Researcher: The target is RNA polymerase subunit sigma-24, a bacterial sigma factor: the kind of subunit that guides RNA polymerase to particular promoters. The sequence may be a single domain of it.
Target sequence: MEDLSSLSDNDLIIEARNGNDPAFTTLVYRHDRNVLSMIAHYCKSSDDAKDIYQEVFLRVYKGLKRFEFRSEFKTWLFRITTNVCLTHQASYRRYQKVSISPDEEGMNPKVEIRSPEEHEPDKQFINAEMKGDIQSAVDSLAPKQKMAFMLKHMHDYKIKEIAKMMDCSEGTIKKYLFIATEKLRLKLKTI
The binder is a 64-residue minibinder.
Starting sequence: MDKYFKLALKALKNSDNEKAQTAAAIALIQFYYFKFSGGEYNEEFEKSFESLVEELEKELKKKK

Backbone model:
């Protein structure tokens, strides 16, 4: 059994618990794109995304021996991802108001895109103004409303699954989804 | 994809049907994130997007 890629998630977990580090790496690689996709839908900064990704898989590594096989690994993984994302957003708000230097050149590309580029927009789908309006509408959602919306509509989870991931009642998830979709509908219809 | 994006935008702005507006808003956000968040979703995501657009077209035909 040297082909780790053919093992189930549960079998990879058992191997990783036994000190098979390649099995843990295989497990990470199998799921990292889904985790990265979820993080990318949630946060806007590539530095924040890297921090969240690293924290997620650090928690997975430390918690793997306590995984009880009572749920699918993917569900447990996304519960960790959701928790890290929501916790990071709260901490980010405090630090951004007080301590972050504004001189980082990584933020300048958006400003330079907004400079008078004399090139006609080549993209026929979305122009720069509409992209900004869509992003602004999504950013207007409260963090838990945004997370519920992303899990439902970007990852196609059922309300029951989302409730488990966010540690909320199903009724709370339904309320988050209603508020989120109503706000998005109203904001986007003015663009 | 362009065709469906334009249909969603038109329905969002011009339809009085709140269900159509909601479907259109979701479709626009899915298209935006698919296009600008790496676009690495499989064909299953694209079918979900197309299903939302089909629902939008159905709602738009209910003029009366």
């Amino acid at each position: 059994m040297e082909d780790l890629s053919s093992l189930s998630d549960n079998d990879l977990i058992i191997e990783a618990r036994n000190g098979n580090d390649p099995a843990f790496t295989t497990l990470v690689y199998r799921h990292d794109r889904n985790v990265l996709s979820m993080i990318a839908h949630y946060c806007k900064s590539s530095d924040d995304a890297k921090d969240i990704y690293q924290e997620v898989f650090l928690r997975v590594y430390k918690g793997l021996k306590r995984f009880e096989f009572r749920s699918e690994f993917k569900t447990w993984l996304f519960r960790i991802t959701t928790n890290v994302c929501l916790t990071h957003q709260a901490s980010y708000r405090r630090y951004q108001k007080v301590s972050i230097s504004p001189d980082e050149e990584g933020m300048n590309p958006k400003v330079e895109i907004r400079s008078p580029e004399e090139h006609e927009p080549d993209k026929q789908f979305i122009n720069a103004e509409m992209k900004g309006d869509i992003q602004s509408a999504v950013d207007s959602l409260a963090p838990k409303q945004k997370m519920a919306f992303m899990l439902k509509h970007m990852h196609d989870y059922k309300i029951k699954e989302i409730a488990k991931m966010m540690d909320c009642s199903e009724g709370t998830i339904k309320k988050y989804l209603f508020i989120a979709t109503e706000k998005l509908r109203l904001k986007l219809k003015t663009i | 994809m362009d065709k469906y994006f334009k249909l969603a935008l038109k329905a969002l702005k011009n339809s009085d049907n709140e269900k159509a507006q909601t479907a259109a808003a979701i479709a626009l956000i899915q298209f935006y994130y698919f296009k600008f968040s790496g676009g690495e979703y499989n064909e299953e995501f694209e079918k979900s997007f197309e299903s939302l657009v089909e629902e939008l077209e159905k709602e738009l035909k209910k003029k009366k």
Where does it sit on the target?

Modeller: Mostly on target helices, with a loop at one edge. The middle of the site is greasy: the target's Ile134, Val138, Phe149, Met150, Met154, Leu184 and Leu188. Around it lie polar and positively charged residues, including Lys131, Gln135, Arg185 and Lys189, and the loop carries Lys123, Phe125 and Ile126. The binder's helix 2 does most of the work. Its Ile29 fills the greasy middle, Tyr32 reaches Lys131, Ile134 and Gln135, Phe31 covers Phe125 and Ile126, and Glu18 forms a salt bridge with Arg185. Helix 1 adds Phe5, Leu9 and Leu12. The structures are modelled, and every effect on binding discussed here comes from a computed score of the interface, not from an experiment.

Researcher: Take a double variant in helix 2, Leu28→Ala with Tyr32→Gly. Would it bind any differently from the starting design, our first reference?

Modeller: Yes, more weakly, by prediction. In the reference, Leu28 only grazes the target's Ile134, while Tyr32 lies against Lys131, Ile134 and Gln135 and hydrogen-bonds to Gln135. With both swaps, the model no longer places the binder reliably. Losing the large aromatic side chain may contribute, but the pair can't be split into separate effects. The reference stays.

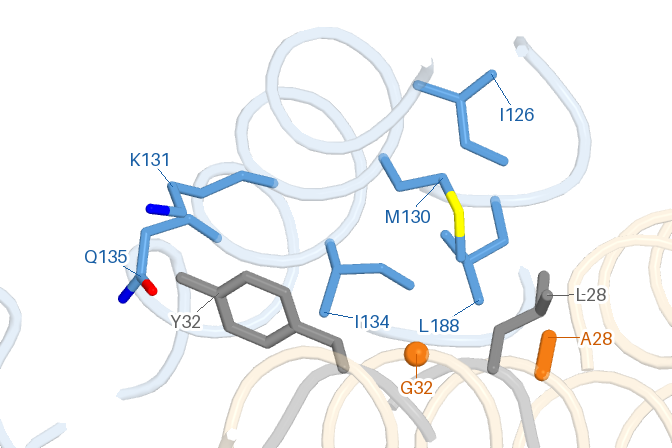
Leu28→Ala and Tyr32→Gly, with the old side chains in gray, the new ones in orange and target residues, among them Ile134 and Gln135, in blue. Throughout, dashed lines are the polar contacts of just the one model drawn; some don't hold up in repeat predictions, and the text doesn't count them.

Researcher: Now the loop after helix 2. Does Glu40→Ala improve, impair or maintain binding?

Modeller: It likely maintains it. Glu40 makes only slight contact with the target's Arg33, and Ala40 makes no lasting contact at all. The pose shifts somewhat, yet the predicted strength hardly moves, probably because so little rested on this side chain. The reference is unchanged.

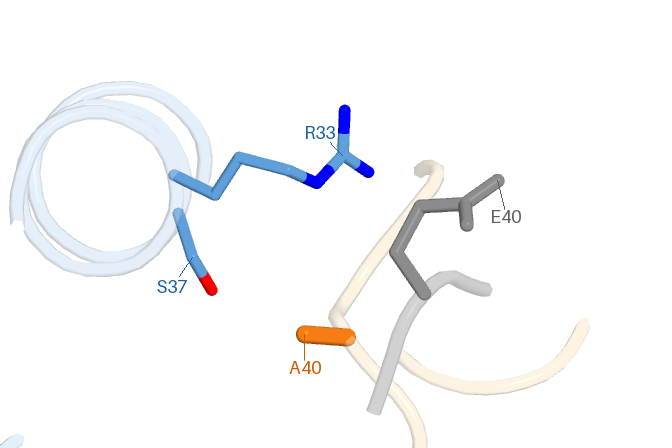
Glu40→Ala, shown with the target's Arg33 and Ser37.

Researcher: What if the charge is reversed instead? Does Glu40→Lys impair binding?

Modeller: No; predicted binding is left intact. A lysine near the target's Arg33 could be expected to repel it, but Lys40 settles into no steady contact, so there is probably little repulsion to pay for. The reference still has Glu40.

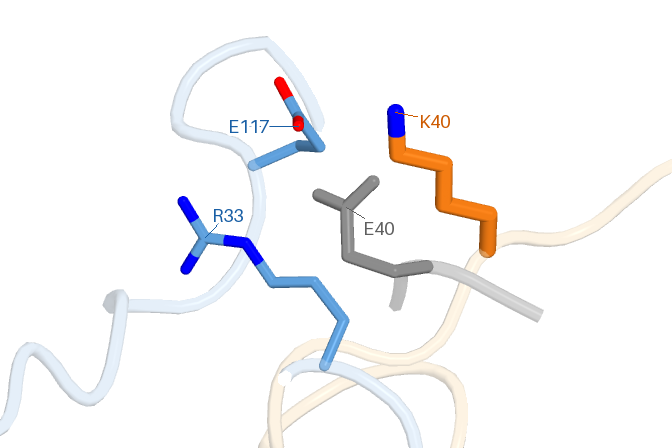
Glu40→Lys, shown with the target's Arg33 and Glu117.

Researcher: On to helix 1. Leu12 packs against the target's Leu188 and Lys189. Would Leu12→Ile make a difference?

Modeller: Yes, the variant is predicted to bind more strongly. Ile12 touches the same two residues, Leu188 and Lys189. The two side chains are equally greasy and equal in size, differing only in where they branch, so the listed contacts don't explain the gain. This variant becomes the reference.

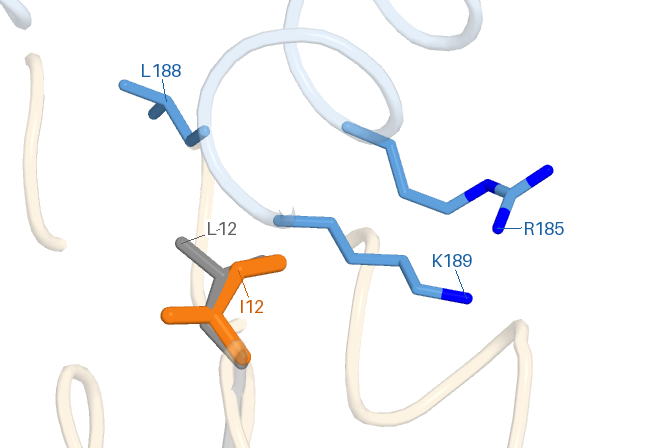
Leu12→Ile, shown with the target's Arg185, Leu188 and Lys189.

Researcher: With Ile12 in place, consider a much bigger side chain there, Ile12→Trp, together with Ser48→Gln in helix 3. What is the likely effect?

Modeller: Binding is likely impaired, and by a large margin. Ile12 packs on Leu188 and Lys189, and Ser48 lightly touches the target's His153 and Asp156. With both swaps the model finds no dependable placement. Both new side chains are larger, so crowding is a plausible cause, but nothing here shows which swap does the harm. The reference keeps Ile12 and Ser48.

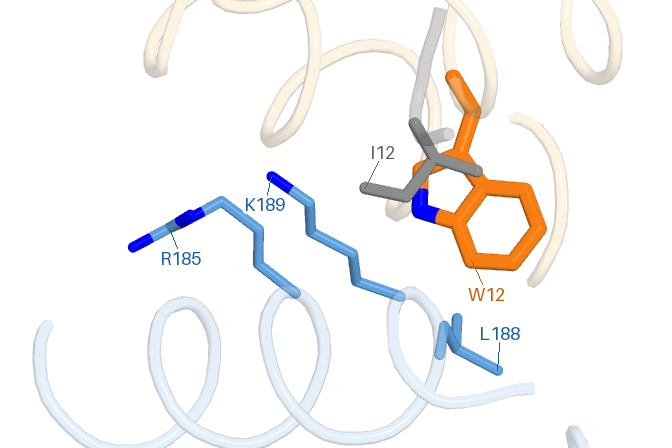
Ile12→Trp, shown with the target's Arg185, Leu188 and Lys189.

Researcher: Ile29 sits in the greasy middle. Does Ile29→Met impair binding?

Modeller: No; by prediction, binding holds. Ile29 packs on the target's Val138, Phe149, Met154, Leu184 and Leu188. Met29 keeps all of these except Met154 and adds Ile134. One nonpolar side chain replaces another, which probably explains the even result. Ile29 remains in the reference.

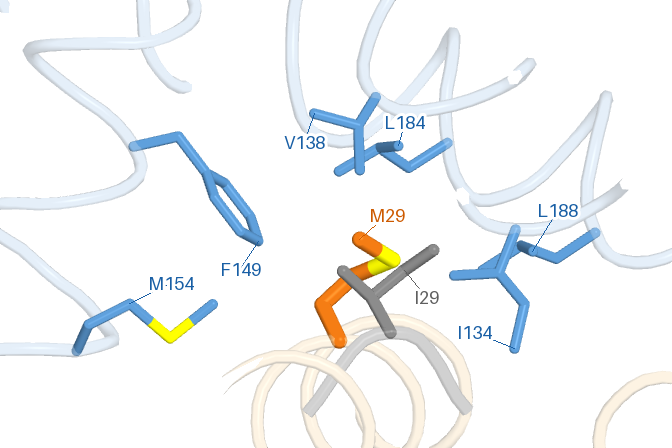
Ile29→Met, shown with target residues including Ile134, Val138, Phe149 and Met154.

Researcher: Back to helix 3, with one swap alone: Ser48→Ala. Does the binder hold the target any differently?

Modeller: Yes, more weakly, according to the model. The light touch of Ser48 on His153 and Asp156 disappears, the pose shifts, and the binder's Gln21 no longer packs on the target's Lys189. Alanine lacks serine's polar hydroxyl, which may matter beside such polar neighbours. Ser48 stays in the reference.

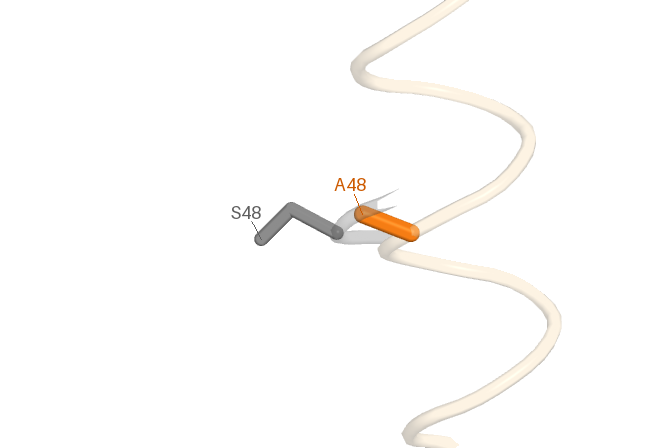
Ser48→Ala, with the old binder laid onto the new pose and no target residue close enough to be drawn.

Researcher: Near the end of helix 2, Phe34 packs on the target's Met154. Does Phe34→Gln improve, impair or maintain binding?

Modeller: It likely impairs it. Gln34 finds no steady partner on the target, and the pose moves. The binder's Phe5 and Leu28 both gain packing on Ile134, but that doesn't make up the difference. A polar side chain is probably a poor stand-in for an aromatic one against a greasy methionine. The reference keeps Phe34.

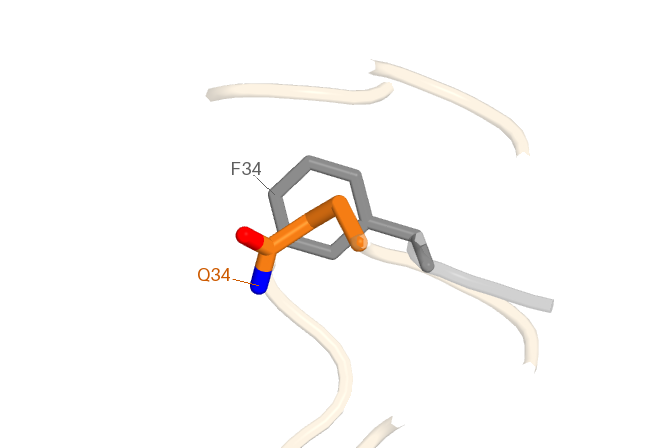
Phe34→Gln, with the old binder laid onto the new pose and no target residue close enough to be drawn.

Researcher: Leu28 has so far been changed only alongside Tyr32. Does Leu28→Pro on its own impair binding?

Modeller: Yes, predicted binding is badly impaired. Leu28 itself makes only light contact with the target's Ile134 and Leu188, yet with Pro28 the model can't settle on a way to dock the binder. Proline disrupts helices, and this position is inside helix 2, so damage to the helix is the likelier cause than the lost contact. Leu28 stays.

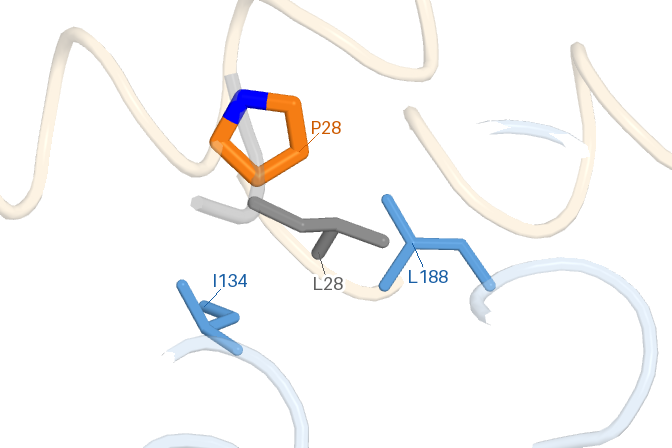
Leu28→Pro, shown with the target's Ile134 and Leu188.

Researcher: Two polar changes in the same helix, then: Gln30→Asn with Tyr32→Gln. Would the pair alter binding?

Modeller: Yes, it is predicted to be far weaker. In the reference, Gln30 hydrogen-bonds to the backbone of the target's His153 and packs on Met154, while Tyr32 packs on Lys131 and Ile134 and hydrogen-bonds to Gln135. With both swaps, no trustworthy docked pose emerges. Both new side chains are shorter and may fall short of these partners, but the blame can't be divided. The reference is unchanged.

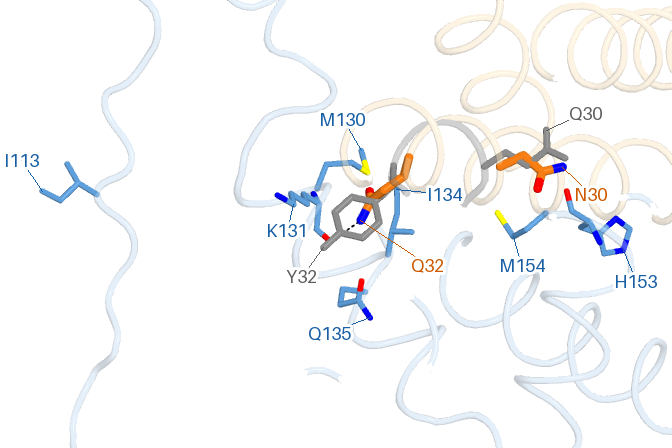
Gln30→Asn and Tyr32→Gln, shown with target residues including Lys131, Gln135, His153 and Met154.

Researcher: And the end of helix 2, with Lys35→Gln and Phe36→Lys together?

Modeller: The pair likely improves binding. Lys35 sits close to the target's Lys123, two like charges. Gln35 instead packs on Phe125 and Ile126 and hydrogen-bonds to the backbone of Ile126. Phe36 touches the target only through its own backbone, at Ser115, whereas Lys36 hydrogen-bonds to Gln135. The pose shifts too: the binder's Glu40 gains a salt bridge with Arg33, while Lys13 stops packing on Ile191. Relief of the charge clash is a reasonable part of the explanation, but the two swaps can't be ranked. Both go into the new reference.

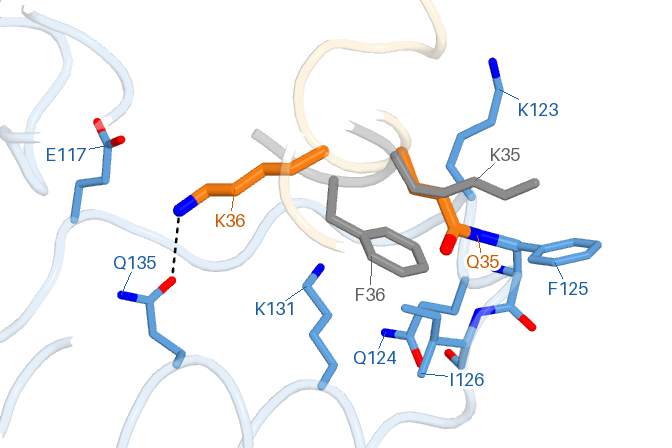
Lys35→Gln and Phe36→Lys, shown with target residues including Lys123, Phe125, Ile126 and Gln135.

Researcher: Tyr32 can now be tested alone. Does Tyr32→Phe, which removes just the hydroxyl, impair binding?

Modeller: No; binding is predicted to stay about the same. Phe32 still packs on the target's Lys131, Ile134 and Gln135, but the hydrogen bond to Gln135 goes, as does the packing on Ile126. The aromatic ring is retained, which may be enough to offset those losses. Tyr32 stays in the reference.

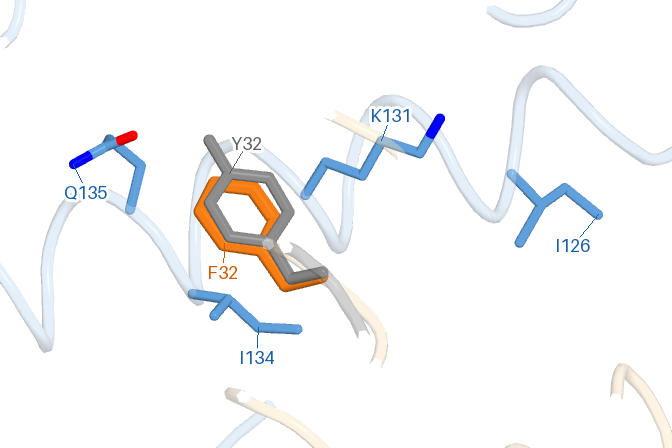
Tyr32→Phe, shown with the target's Ile126, Lys131, Ile134 and Gln135.

Researcher: Next to it, Phe31 packs on the target's Phe125 and Ile126. Would a larger aromatic, Phe31→Trp, change anything?

Modeller: No, the model expects essentially no difference. That is surprising from the contacts, since Trp31 gives up both partners and only brushes Lys131. The binder's Asp2 also leaves Phe125, while Lys13 packs on Ile191 again. These changes don't explain why the prediction holds level. The reference keeps Phe31.

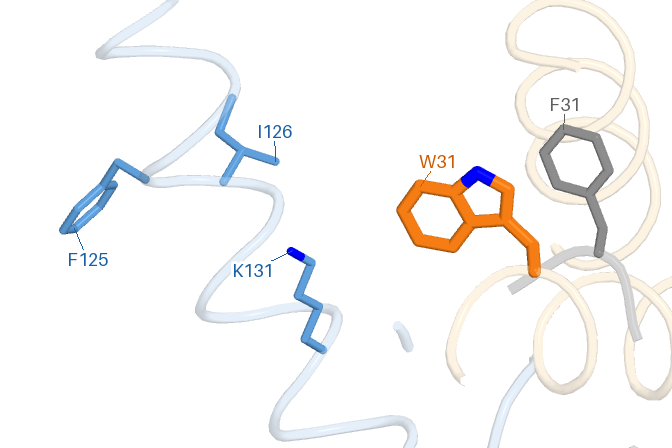
Phe31→Trp, shown with the target's Phe125, Ile126 and Lys131.

Researcher: And in the other direction, Phe31→Leu?

Modeller: This swap likely improves binding. Leu31 keeps Phe125 but gives up Ile126. Around it, the binder's Met1 and Phe34 now pack on Phe125 as well, and Tyr33 hydrogen-bonds to the backbone of the target's His41. Tyr32 loses Ile126. A smaller greasy side chain may leave room for those neighbours to share Phe125. Leu31 enters the reference.

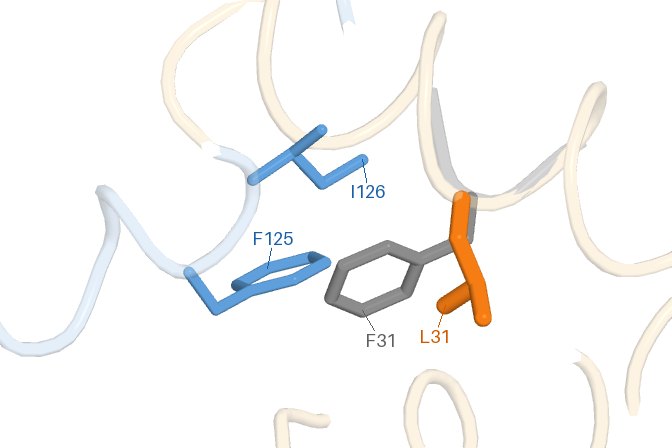
Phe31→Leu, shown with the target's Phe125 and Ile126.

Researcher: With Leu31 beside it, does Tyr32→Asn impair binding?

Modeller: No; predicted binding is left intact. Asn32 packs only on Ile134, losing Lys131 and Gln135, but the neighbouring Tyr33 picks up a hydrogen bond to Gln135. That replacement may compensate in part. The reference keeps Tyr32.

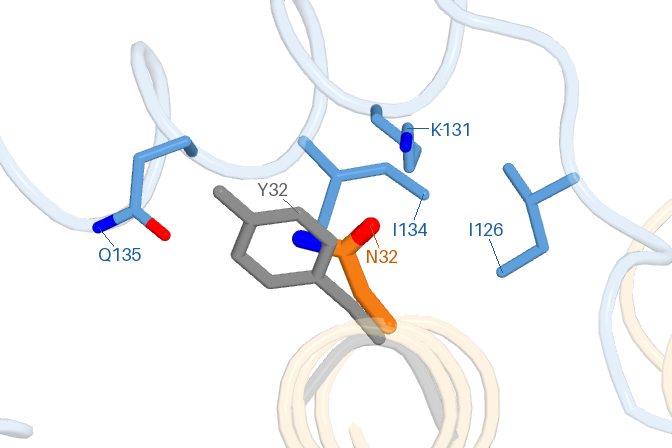
Tyr32→Asn, shown with the target's Ile126, Lys131, Ile134 and Gln135.

Researcher: Which design is best overall, then?

Modeller: The one carrying Leu12→Ile, Phe31→Leu, Lys35→Gln and Phe36→Lys. It is predicted to bind far better than the starting design, with a confidently modelled interface.
Best sequence: MDKYFKLALKAIKNSDNEKAQTAAAIALIQLYYFQKSGGEYNEEFEKSFESLVEELEKELKKKK

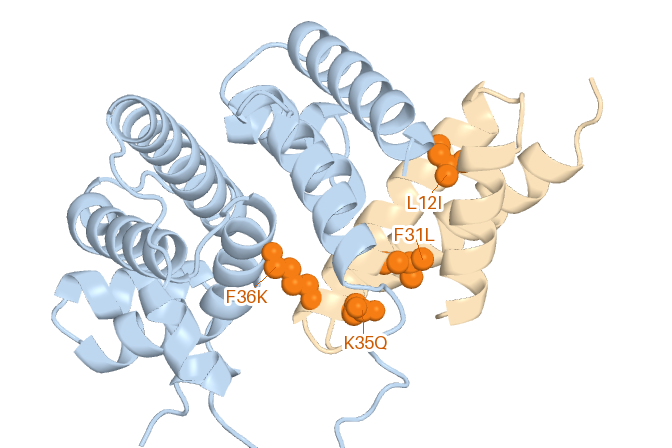
The whole final complex, with the target in pale blue, the binder in pale orange and the side chains that differ from the start as orange spheres.

Researcher: What does this target want from a binder?

Modeller: The predictions favor a sound helix 2 with greasy side chains facing the target's greasy middle. Position 29 accepts Ile or Met, and Phe34 is better left aromatic than made polar. Position 31 does best with Leu, beside Phe125. In helix 1, Ile is preferred at 12; Trp there is suspect, though it was tried only with a second swap. Around the rim, polar groups suit the site: Ser48 near His153 and Asp156, and Glu18 paired with Arg185, though Glu18 was never varied. Gln35 and Lys36 help as a pair, and extra positive charge near Lys123 is best avoided. Position 32 tolerates Phe or Asn, so its hydrogen bond to Gln135 seems dispensable; Gly and Gln appeared there only in losing pairs. Position 40 is permissive, at least as tested before the end of helix 2 was changed. Above all, keep proline out of the middle of helix 2.